The target is a DUF1214 domain-containing protein from Hyphomicrobiales.

Target sequence: MPVSFARLNTYQLRFAPNQLPPVKGFWSLTMYDKDMFFVANPINRYSMSLRTNPVREPDGSLIIYVQNESPGPGKEANWLPAPKERFDLMMRLYWPDENTPSILDGSWIIPAITKVD

Starting nanobody, numbered sequentially along the chain: QVQLVESGGGSVQPGGSLRLSCVVSGYTFSNIVIGWFRQVPGKGLEWVSGISTSTGRTYYADSVKGRFTISQDNAKNTVYLQMNSLKPEDTAMYYCAAQLYDYRSGIVRKYWGKGTQVTVSS

Computed backbone of the complex, before any changes:
């Protein structure tokens, strides 16, 4: 995933309700800098997954905040710290679900990163 | 380096037909899932259709079933979207995307084309 827009800007990844990565196993989303190293950050968080207990929105959607600065105390459970410079997000899916929506038939895709001003 | 190039967009009257092409280069064509997506300005992406290049299995969103047909020509590394019975609501920028899944590492990668505009209006 190209990271040409990561100059002190804020981004979000939003999974619509019932549109989490479709797996029978697990999924993860890991932050790397431009050189594919982990990014030092105040909360020692390098990836998001179900094990980090992200909080769902009231409508069931999941928002992951991709930014260098904290999104605020009520949102830090869903914060994946980014560098101030370019970054690369890597998603892994283990044991993908075969029923639509699925990565296997192309009906599920990784959500686009959205810039938030 | 995976590259995808769409072509075949244009303007057509309601009820008309268009065929979009997506040429894939820089990767082995036979082990990817190619999808067509569309976007109206100011709206989110909508998945339209997909094909597994290894199995040839095709998939369609309900909104296009019976009107659109996805196909492949492996000799040309090309995926086609035949769009028939076009409606004004089919007007959008159409993108092809390759979604690569490595079952050993679990890594998912996605590559997009630049898009081709389809306009359906009287």
């Amino acid at each position: 995933m190209p990271v040409s827009f990561a100059r002190l800007n804020t981004y979000q990844l939003r999974f619509a309700p019932n549109q989490l990565p479709p797996v029978k196993g697990f999924w993860s989303l890991t932050m790397y800098d431009k050189d594919m190293f982990f990014v030092a950050n105040p909360i020692n968080r390098y990836s998001m997954s179900l094990r980090t207990n992200p909080v769902r929105e009231p409508d069931g959607s999941l928002i992951i905040y991709v930014q260098n600065e904290s999104p605020g105390p009520g949102k830090e459970a869903n914060w994946l710290p980014a560098p101030k410079e370019r970054f690369d997000l890597m998603m892994r899916l283990y044991w993908p679900d075969e029923n639509t929506p699925s990565i296997l038939d192309g009906s599920w895709i990784i959500p686009a990163i959205t810039k938030v001003d | 380096q995976v590259q995808l190039v769409e072509s075949g967009g244009g303007s057509v009257q309601p009820g008309g037909s268009l065929r979009l092409s997506c040429v894939v280069s820089g990767y082995t064509f036979s082990n990817i899932v190619i999808g067509w997506f569309r976007q109206v300005p100011g709206k989110g992406l909508e998945w339209v259709s997909g094909i597994s290049t290894s199995t040839g299995r095709t998939y369609y969103a309900d909104s296009v079933k019976g009107r659109f047909t996805i196909s492949q020509d492996n000799a040309k590394n090309t995926v086609y979207l035949q769009m028939n019975s076009l409606k004004p609501e089919d007007t959008a920028m159409y993108y092809c995307a390759a979604q690569l899944y490595d079952y050993r590492s679990g890594i998912v990668r996605k590559y997009w084309g630049k898009g081709t505009q389809v306009t359906v209006s009287s």

All structures and effects described here are a model's predictions, and none has been verified by measurement.

The first mutant carries G106V and K110Y in the binder's CDR3. G106 makes a backbone-to-backbone hydrogen bond with target L93, and K110 bonds to the backbone of target I110. Predicted binding is weaker than for the starting design, which remains the running best. The model cannot place the mutant reliably, so either bulky replacement could be responsible.

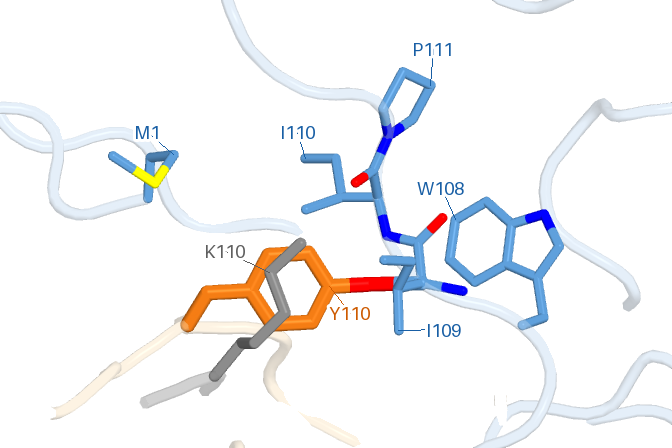
K110Y beside target W108, I109 and I110, with the old side chain gray, the new one orange and target residues blue. Each close-up shows one of several predicted models, with close polar atoms joined by dashes; only those that persist from model to model count as bonds in the text.

S105F and K110M alter two CDR3 residues that hydrogen-bond to target Y94 and I110, respectively. Predicted affinity is essentially unchanged, and neither mutation is kept. In a shifted pose, M110 rests against target I110, while F105 only grazes target R92 and Y94. New nonpolar contact may offset the lost bonds.

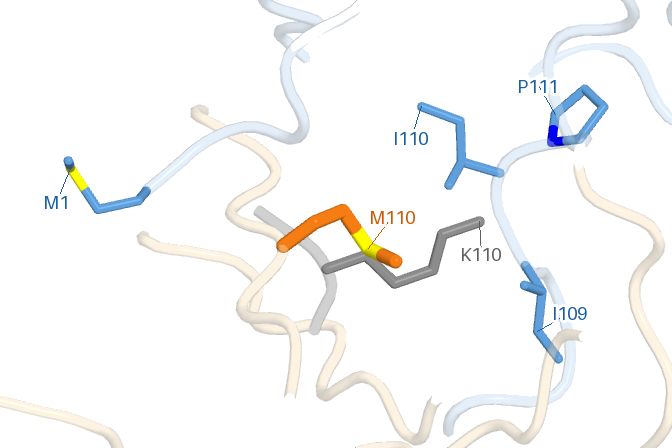
K110M near target I109, I110 and P111.

G106T, V108M and R109L come next. Binder G106 and V108 pair with the backbone of a target strand at L93 and M91. V108 also touches target L93, I103 and I110, and R109 skims target M90. The combination is computed to be unfavorable. No dependable pose emerges, though methionine may be too long for the space at 108.

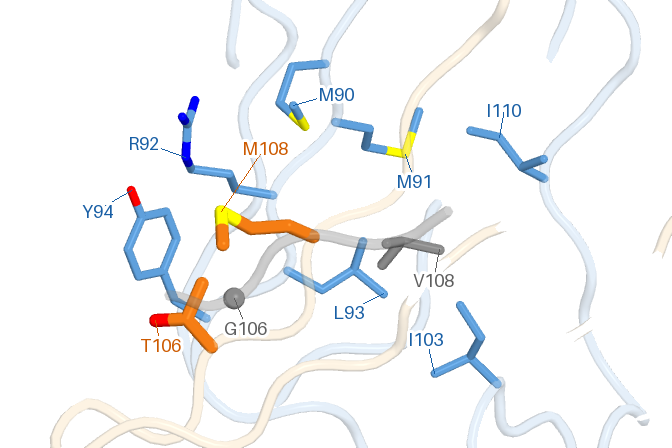
V108M and G106T along target M90 to Y94.

Y59D in CDR2 accompanies Q99P and G106F in CDR3. Y59 lies against target D105, G106 pairs with target L93, and Q99 contacts target I103 and I109 while bonding to the backbone of target W108. By the model, this mutant is less likely to bind. Its pose is uncertain, but proline cannot supply glutamine's hydrogen bonds, and aspartate could repel target D105.

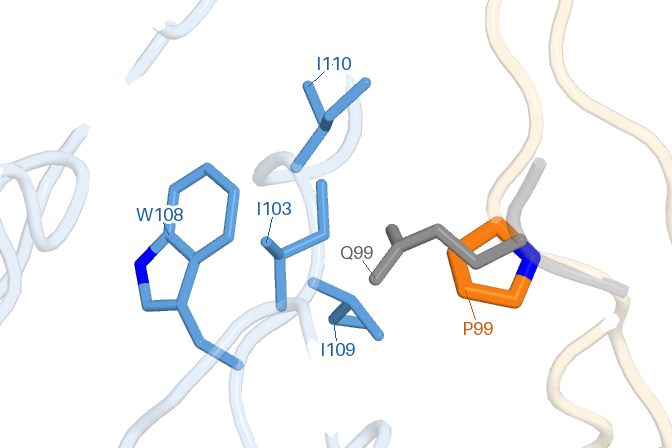
Q99P laid onto the earlier pose, near target I103, W108 and I109.

Y59T and G106T put threonine at the positions touching target D105 and L93. The pair is computed to be about neutral and is not adopted. T59 bonds to the backbone of target D105. T106 keeps the strand pairing and touches target Y94, although binder S105 loses its bond there. Glycine is evidently not essential at 106.

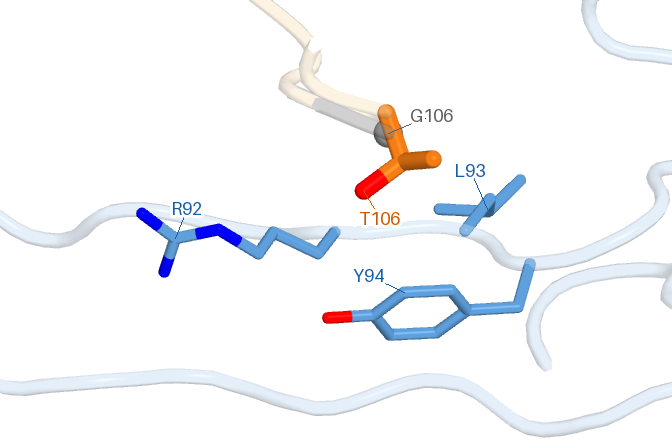
G106T beside target R92, L93 and Y94.

S105G and G106A change neighbors whose backbones bond to target Y94 and L93. Predicted affinity decreases. Moving the glycine may alter the loop's preferred shape, but there is no reliable structure to support an explanation.

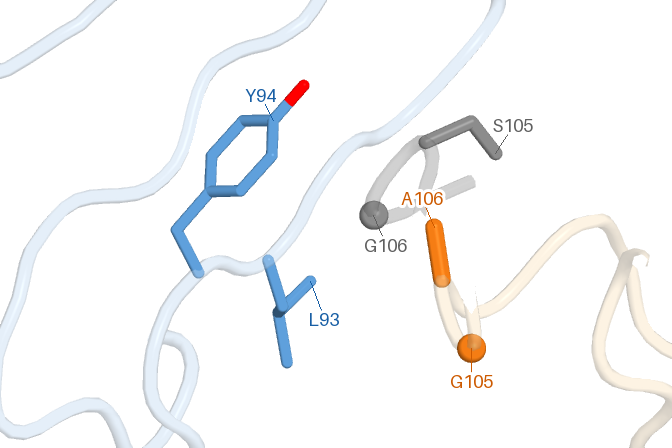
G106A and S105G laid onto the earlier pose, beside target L93 and Y94.

I32T changes a CDR1 residue with no lasting target contact, and K110L replaces the lysine bonded to the backbone of target I110. Predicted binding is stronger, and this mutant becomes the running best. L110 lies against target I109 and I110, while binder Q99 takes up a bond to the backbone of target I110. Leucine's fit to these nonpolar residues is the likelier cause, though I32T may contribute.

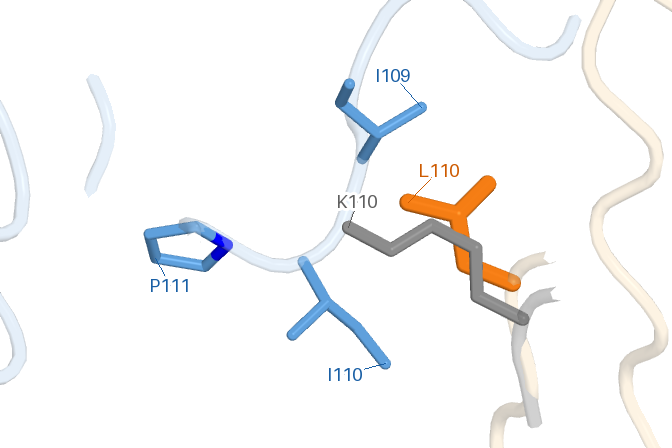
K110L beside target I109, I110 and P111.

T53V, Y59L and V108A are made together. T53, in CDR2, has no steady partner, Y59 touches target D105, and V108 pairs with target M91 while contacting target I103 and I110. Predicted affinity increases greatly, and all three are carried forward. A108 retains only the backbone bond, and L59 meets target S107. Binder W47, Q99 and Y101 gain contacts with target I109, I110 and L104, respectively. A smaller residue at 108 may let its neighbors settle closer, but its effect is not isolated.

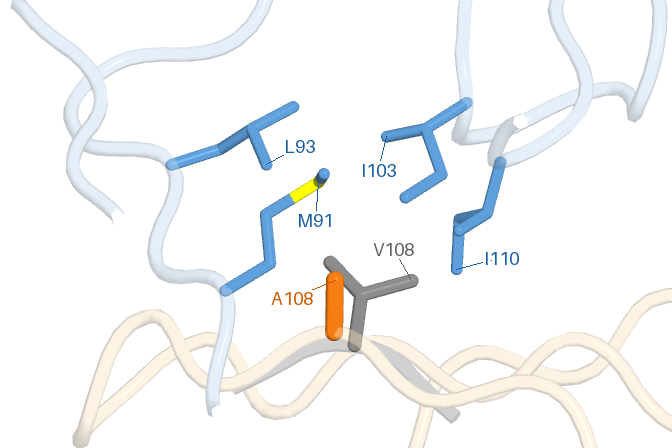
V108A among target M91, L93, I103 and I110.

Q99R and G106F replace the glutamine bonded to the backbone of target W108 and I110 and the glycine paired with target L93. The mutations are predicted to destabilize the complex. The binder docks differently, with R99 forming a salt bridge to target E98 and F106 pairing with target W95. The previous arrangement may lack room for these larger residues.

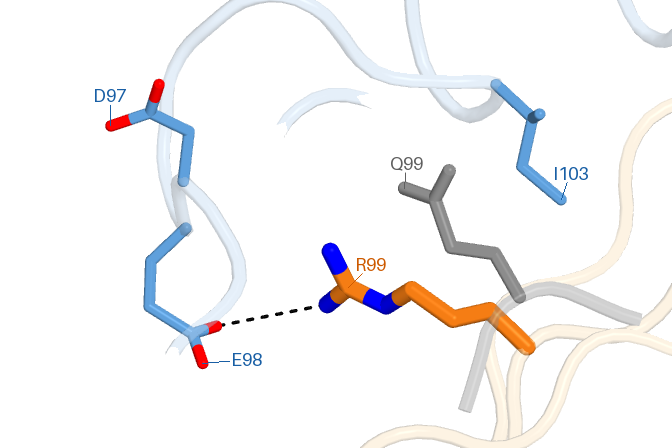
Q99R near target D97, E98 and I103, with the old binder laid onto the new pose.

In the S105G and I107H mutant, the outgoing serine only brushes target R92 and Y94, whereas the isoleucine rests on target M90 and R92. Predicted binding weakens. H107 keeps both contacts and adds a hydrogen bond to target R92, so the contacts do not explain the loss. A more flexible loop is one possibility.

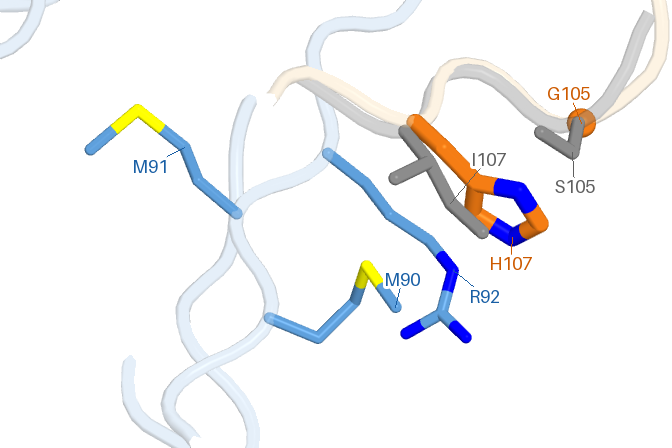
I107H and S105G by target M90, M91 and R92.

S52R in CDR2 joins G106N and L110T. S52 grazes target L104, G106 pairs with target L93, and L110 covers target I110. The model finds this mutant far less likely to bind. R52 bonds to the backbone of target L104 and N106 preserves the pairing, but T110 touches target I109 instead, and binder Q99 also stops packing against target I110. The added polar contact may be poor compensation for uncovering that isoleucine.

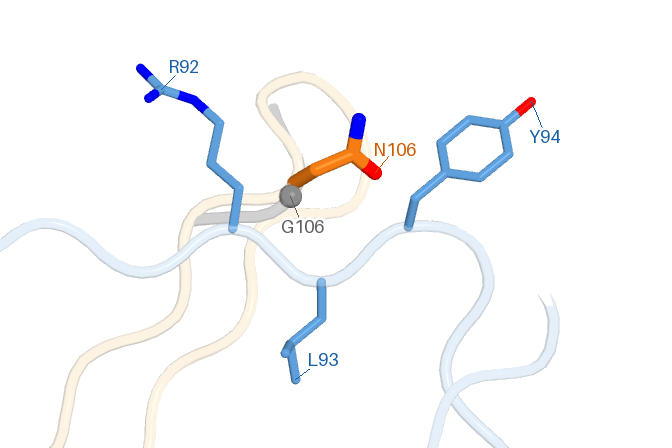
G106N beside target R92, L93 and Y94.

Q99D and S105R introduce opposite charges. Q99 bonds to the backbone of target W108 and I110, while S105 lightly touches target R92 and Y94. The pair is computed to be strongly unfavorable, and no trustworthy pose results. Aspartate is shorter than glutamine and cannot donate its hydrogen bonds, and arginine might repel target R92.

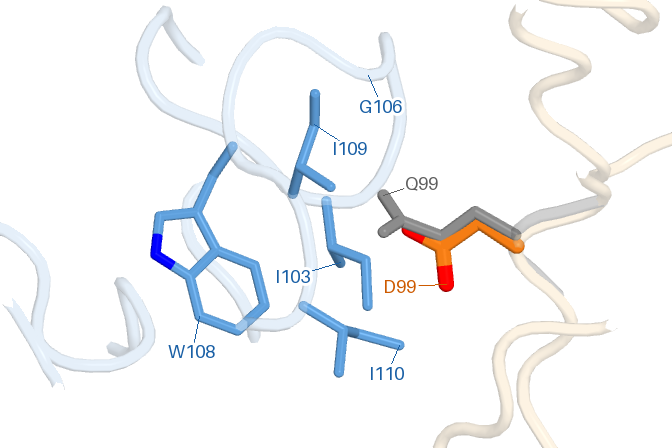
Q99D laid onto the earlier pose, near target I103, W108 and I110.

L59N, Y101A and L110S span CDR2 and CDR3. The leucines touch target S107 and I110. Y101 bonds to the backbone of target L93 and nestles among target L93, P96, I103 and L104. Predicted affinity falls sharply. The pose shifts and A101 has no stable partner, although N59 bonds to target T100 and D105, and S110 to the backbone of target I110. These bonds apparently cannot replace the lost nonpolar bulk.

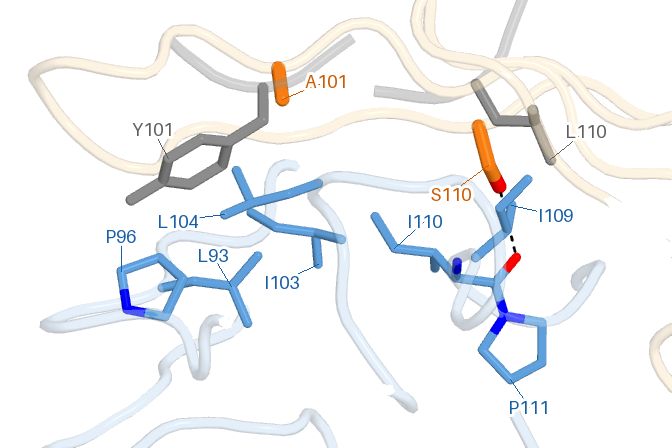
Y101A and L110S with target L93, P96, I103, L104 and I110.

N31F and Y101E alter the same tyrosine along with a CDR1 asparagine that touches target L104 and bonds to its backbone. Binding is less likely, by the model. In a different pose, F31 makes no lasting contact and E101 scarcely reaches target P96. A carboxylate probably suits the tyrosine's nonpolar surroundings poorly.

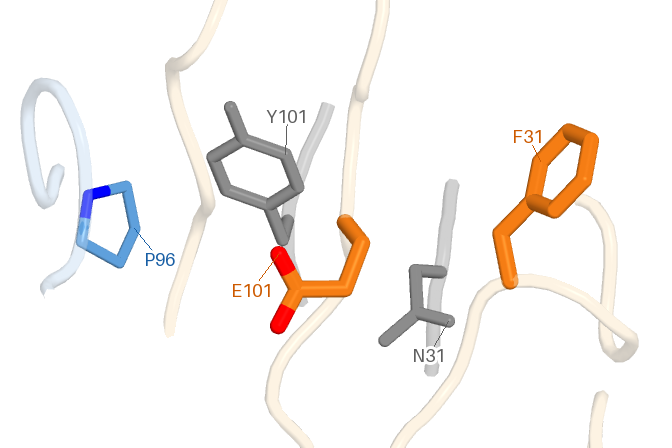
Y101E and N31F with target P96, the old binder laid onto the new pose.

N31L and Y101F remove the polar groups from those two residues, which bond to the backbone of target L104 and L93. Predicted affinity drops. The pose shifts, and F101 retains the ring's contacts, but both hydrogen bonds disappear and L31 disengages. This suggests that at least one of the bonds matters.

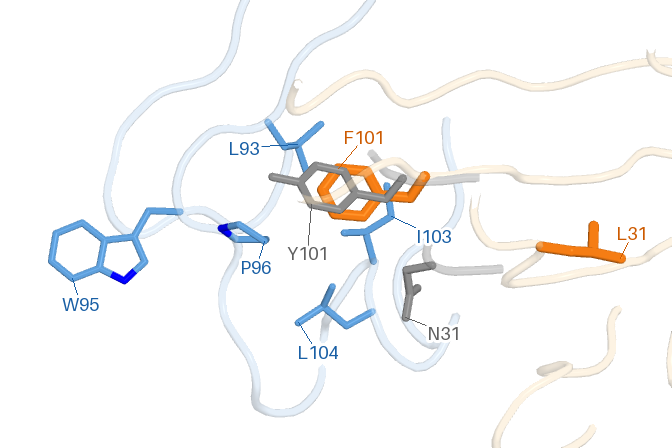
Y101F and N31L with target L93, P96, I103 and L104.

S105K and L110T replace the serine skimming target R92 and Y94 and the leucine on target I110. Predicted binding is much weaker. The backbone of K105 bonds to target Y94, but T110 hardly reaches target I110. Both mutants containing L110T fare badly, which points to lost nonpolar contact, although positive charge near target R92 may add to the cost.

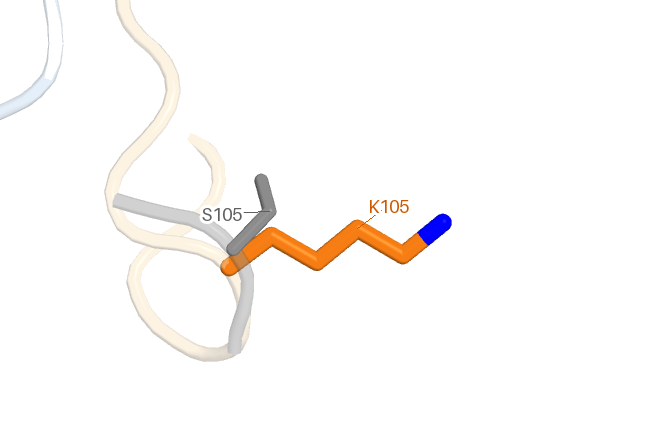
S105K, with no target residue close enough to be drawn.

I107V shortens the side chain on target M90 and R92, and L110N puts an amide in place of the leucine on target I110. Together they are predicted to destabilize the complex. Both keep their partners, and N110 adds a bond to the backbone of target I110. The contacts give no clear cause, though less nonpolar surface is probably buried.

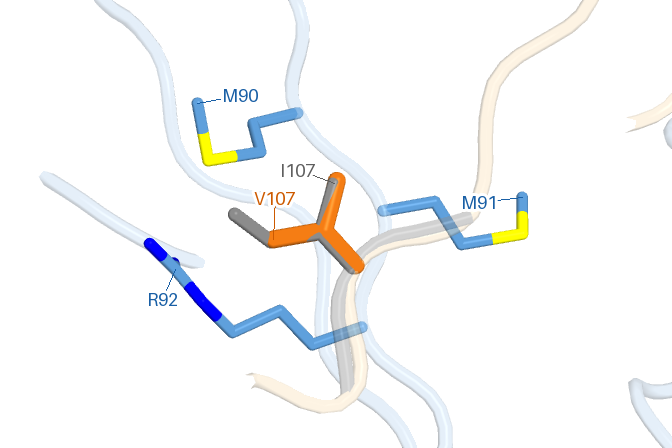
I107V beside target M90, M91 and R92.

R57K and S105T are both conservative mutations. R57, in CDR2, hydrogen-bonds to target T100 and forms a salt bridge with target D105, while S105 brushes target R92 and Y94. Predicted affinity increases, making this the running best. K57 keeps only the salt bridge, T105 remains peripheral, and binder Q99 gains a bond to the backbone of target I103. The benefit may be indirect and cannot be assigned to either mutation.

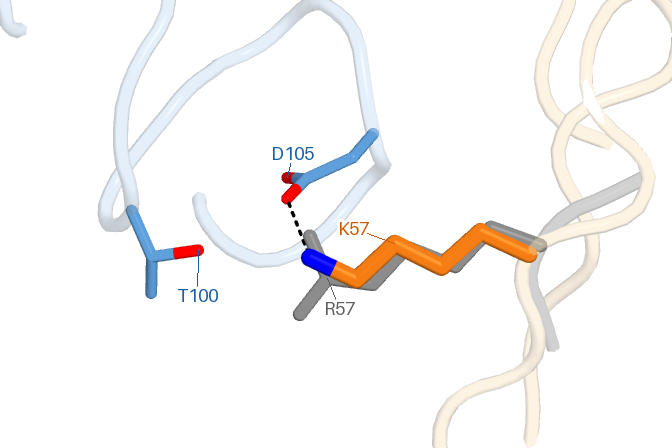
R57K beside target T100 and D105.

V33H changes a CDR1 residue lying on target D105 and G106, and S52G removes a side chain that grazes target L104. The pair is computed to be unfavorable. H33 bonds to the backbone of target D105, but binder K57 loses its salt bridge and binder Q99 its hold on target I103. The larger histidine may disturb these neighbors.

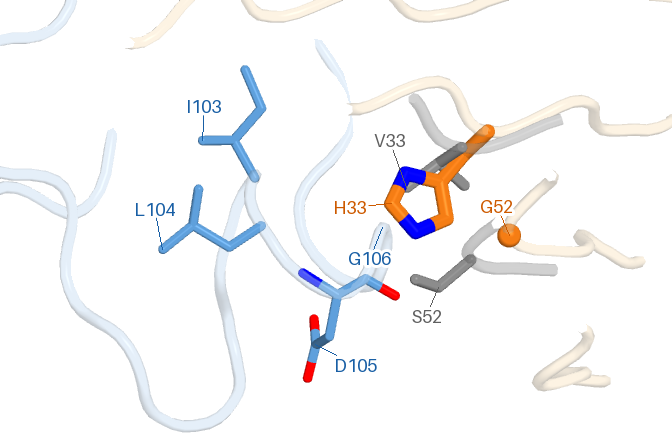
V33H and S52G near target I103, L104, D105 and G106.

The best design overall carries I32T, T53V, R57K, Y59L, S105T, V108A and K110L. Its interface is modelled with confidence, and its predicted binding is far stronger than that of the starting nanobody.

Its sequence: QVQLVESGGGSVQPGGSLRLSCVVSGYTFSNTVIGWFRQVPGKGLEWVSGISVSTGKTLYADSVKGRFTISQDNAKNTVYLQMNSLKPEDTAMYYCAAQLYDYRTGIARLYWGKGTQVTVSS

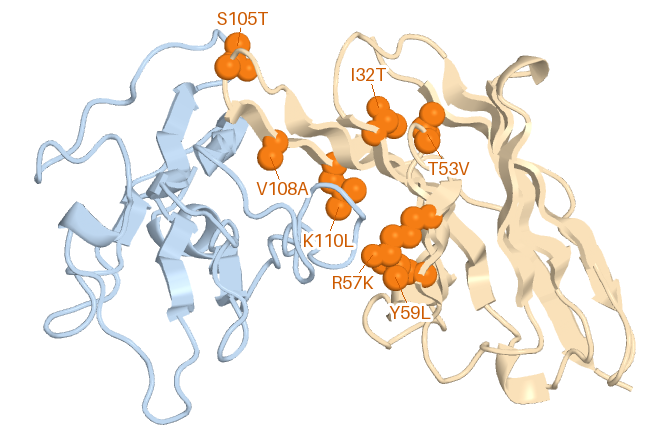
The final complex, with the target pale blue, the binder pale orange and side chains that differ from the start as orange spheres.

The predictions favor a binder whose CDR3 pairs with the target strand and covers the adjacent nonpolar surface. The backbones of binder 106 and 108 hold target L93 and M91, with glycine and alanine in the best design and threonine apparently tolerated at 106. Between them, isoleucine at 107 lies across target M90 and R92. Glutamine at 99 bonds to the backbone of target I103, W108 and I110, tyrosine at 101 provides both a ring and a hydrogen bond, and leucine at 110 covers target I110.

Around this core, the model favors asparagine at binder 31 for target L104, valine at 33 and leucine at 59 along target D105 to S107, and lysine at 57 opposite target D105. Framework F37 and W47 rest on target I109.

The combinations it disfavors include those with small polar residues at binder 110, charge or proline at 99, replacements of the tyrosine at 101, and glycine or positive charge at 105, although none of these is tested alone. In these predictions, an extra hydrogen bond seldom makes up for lost nonpolar packing.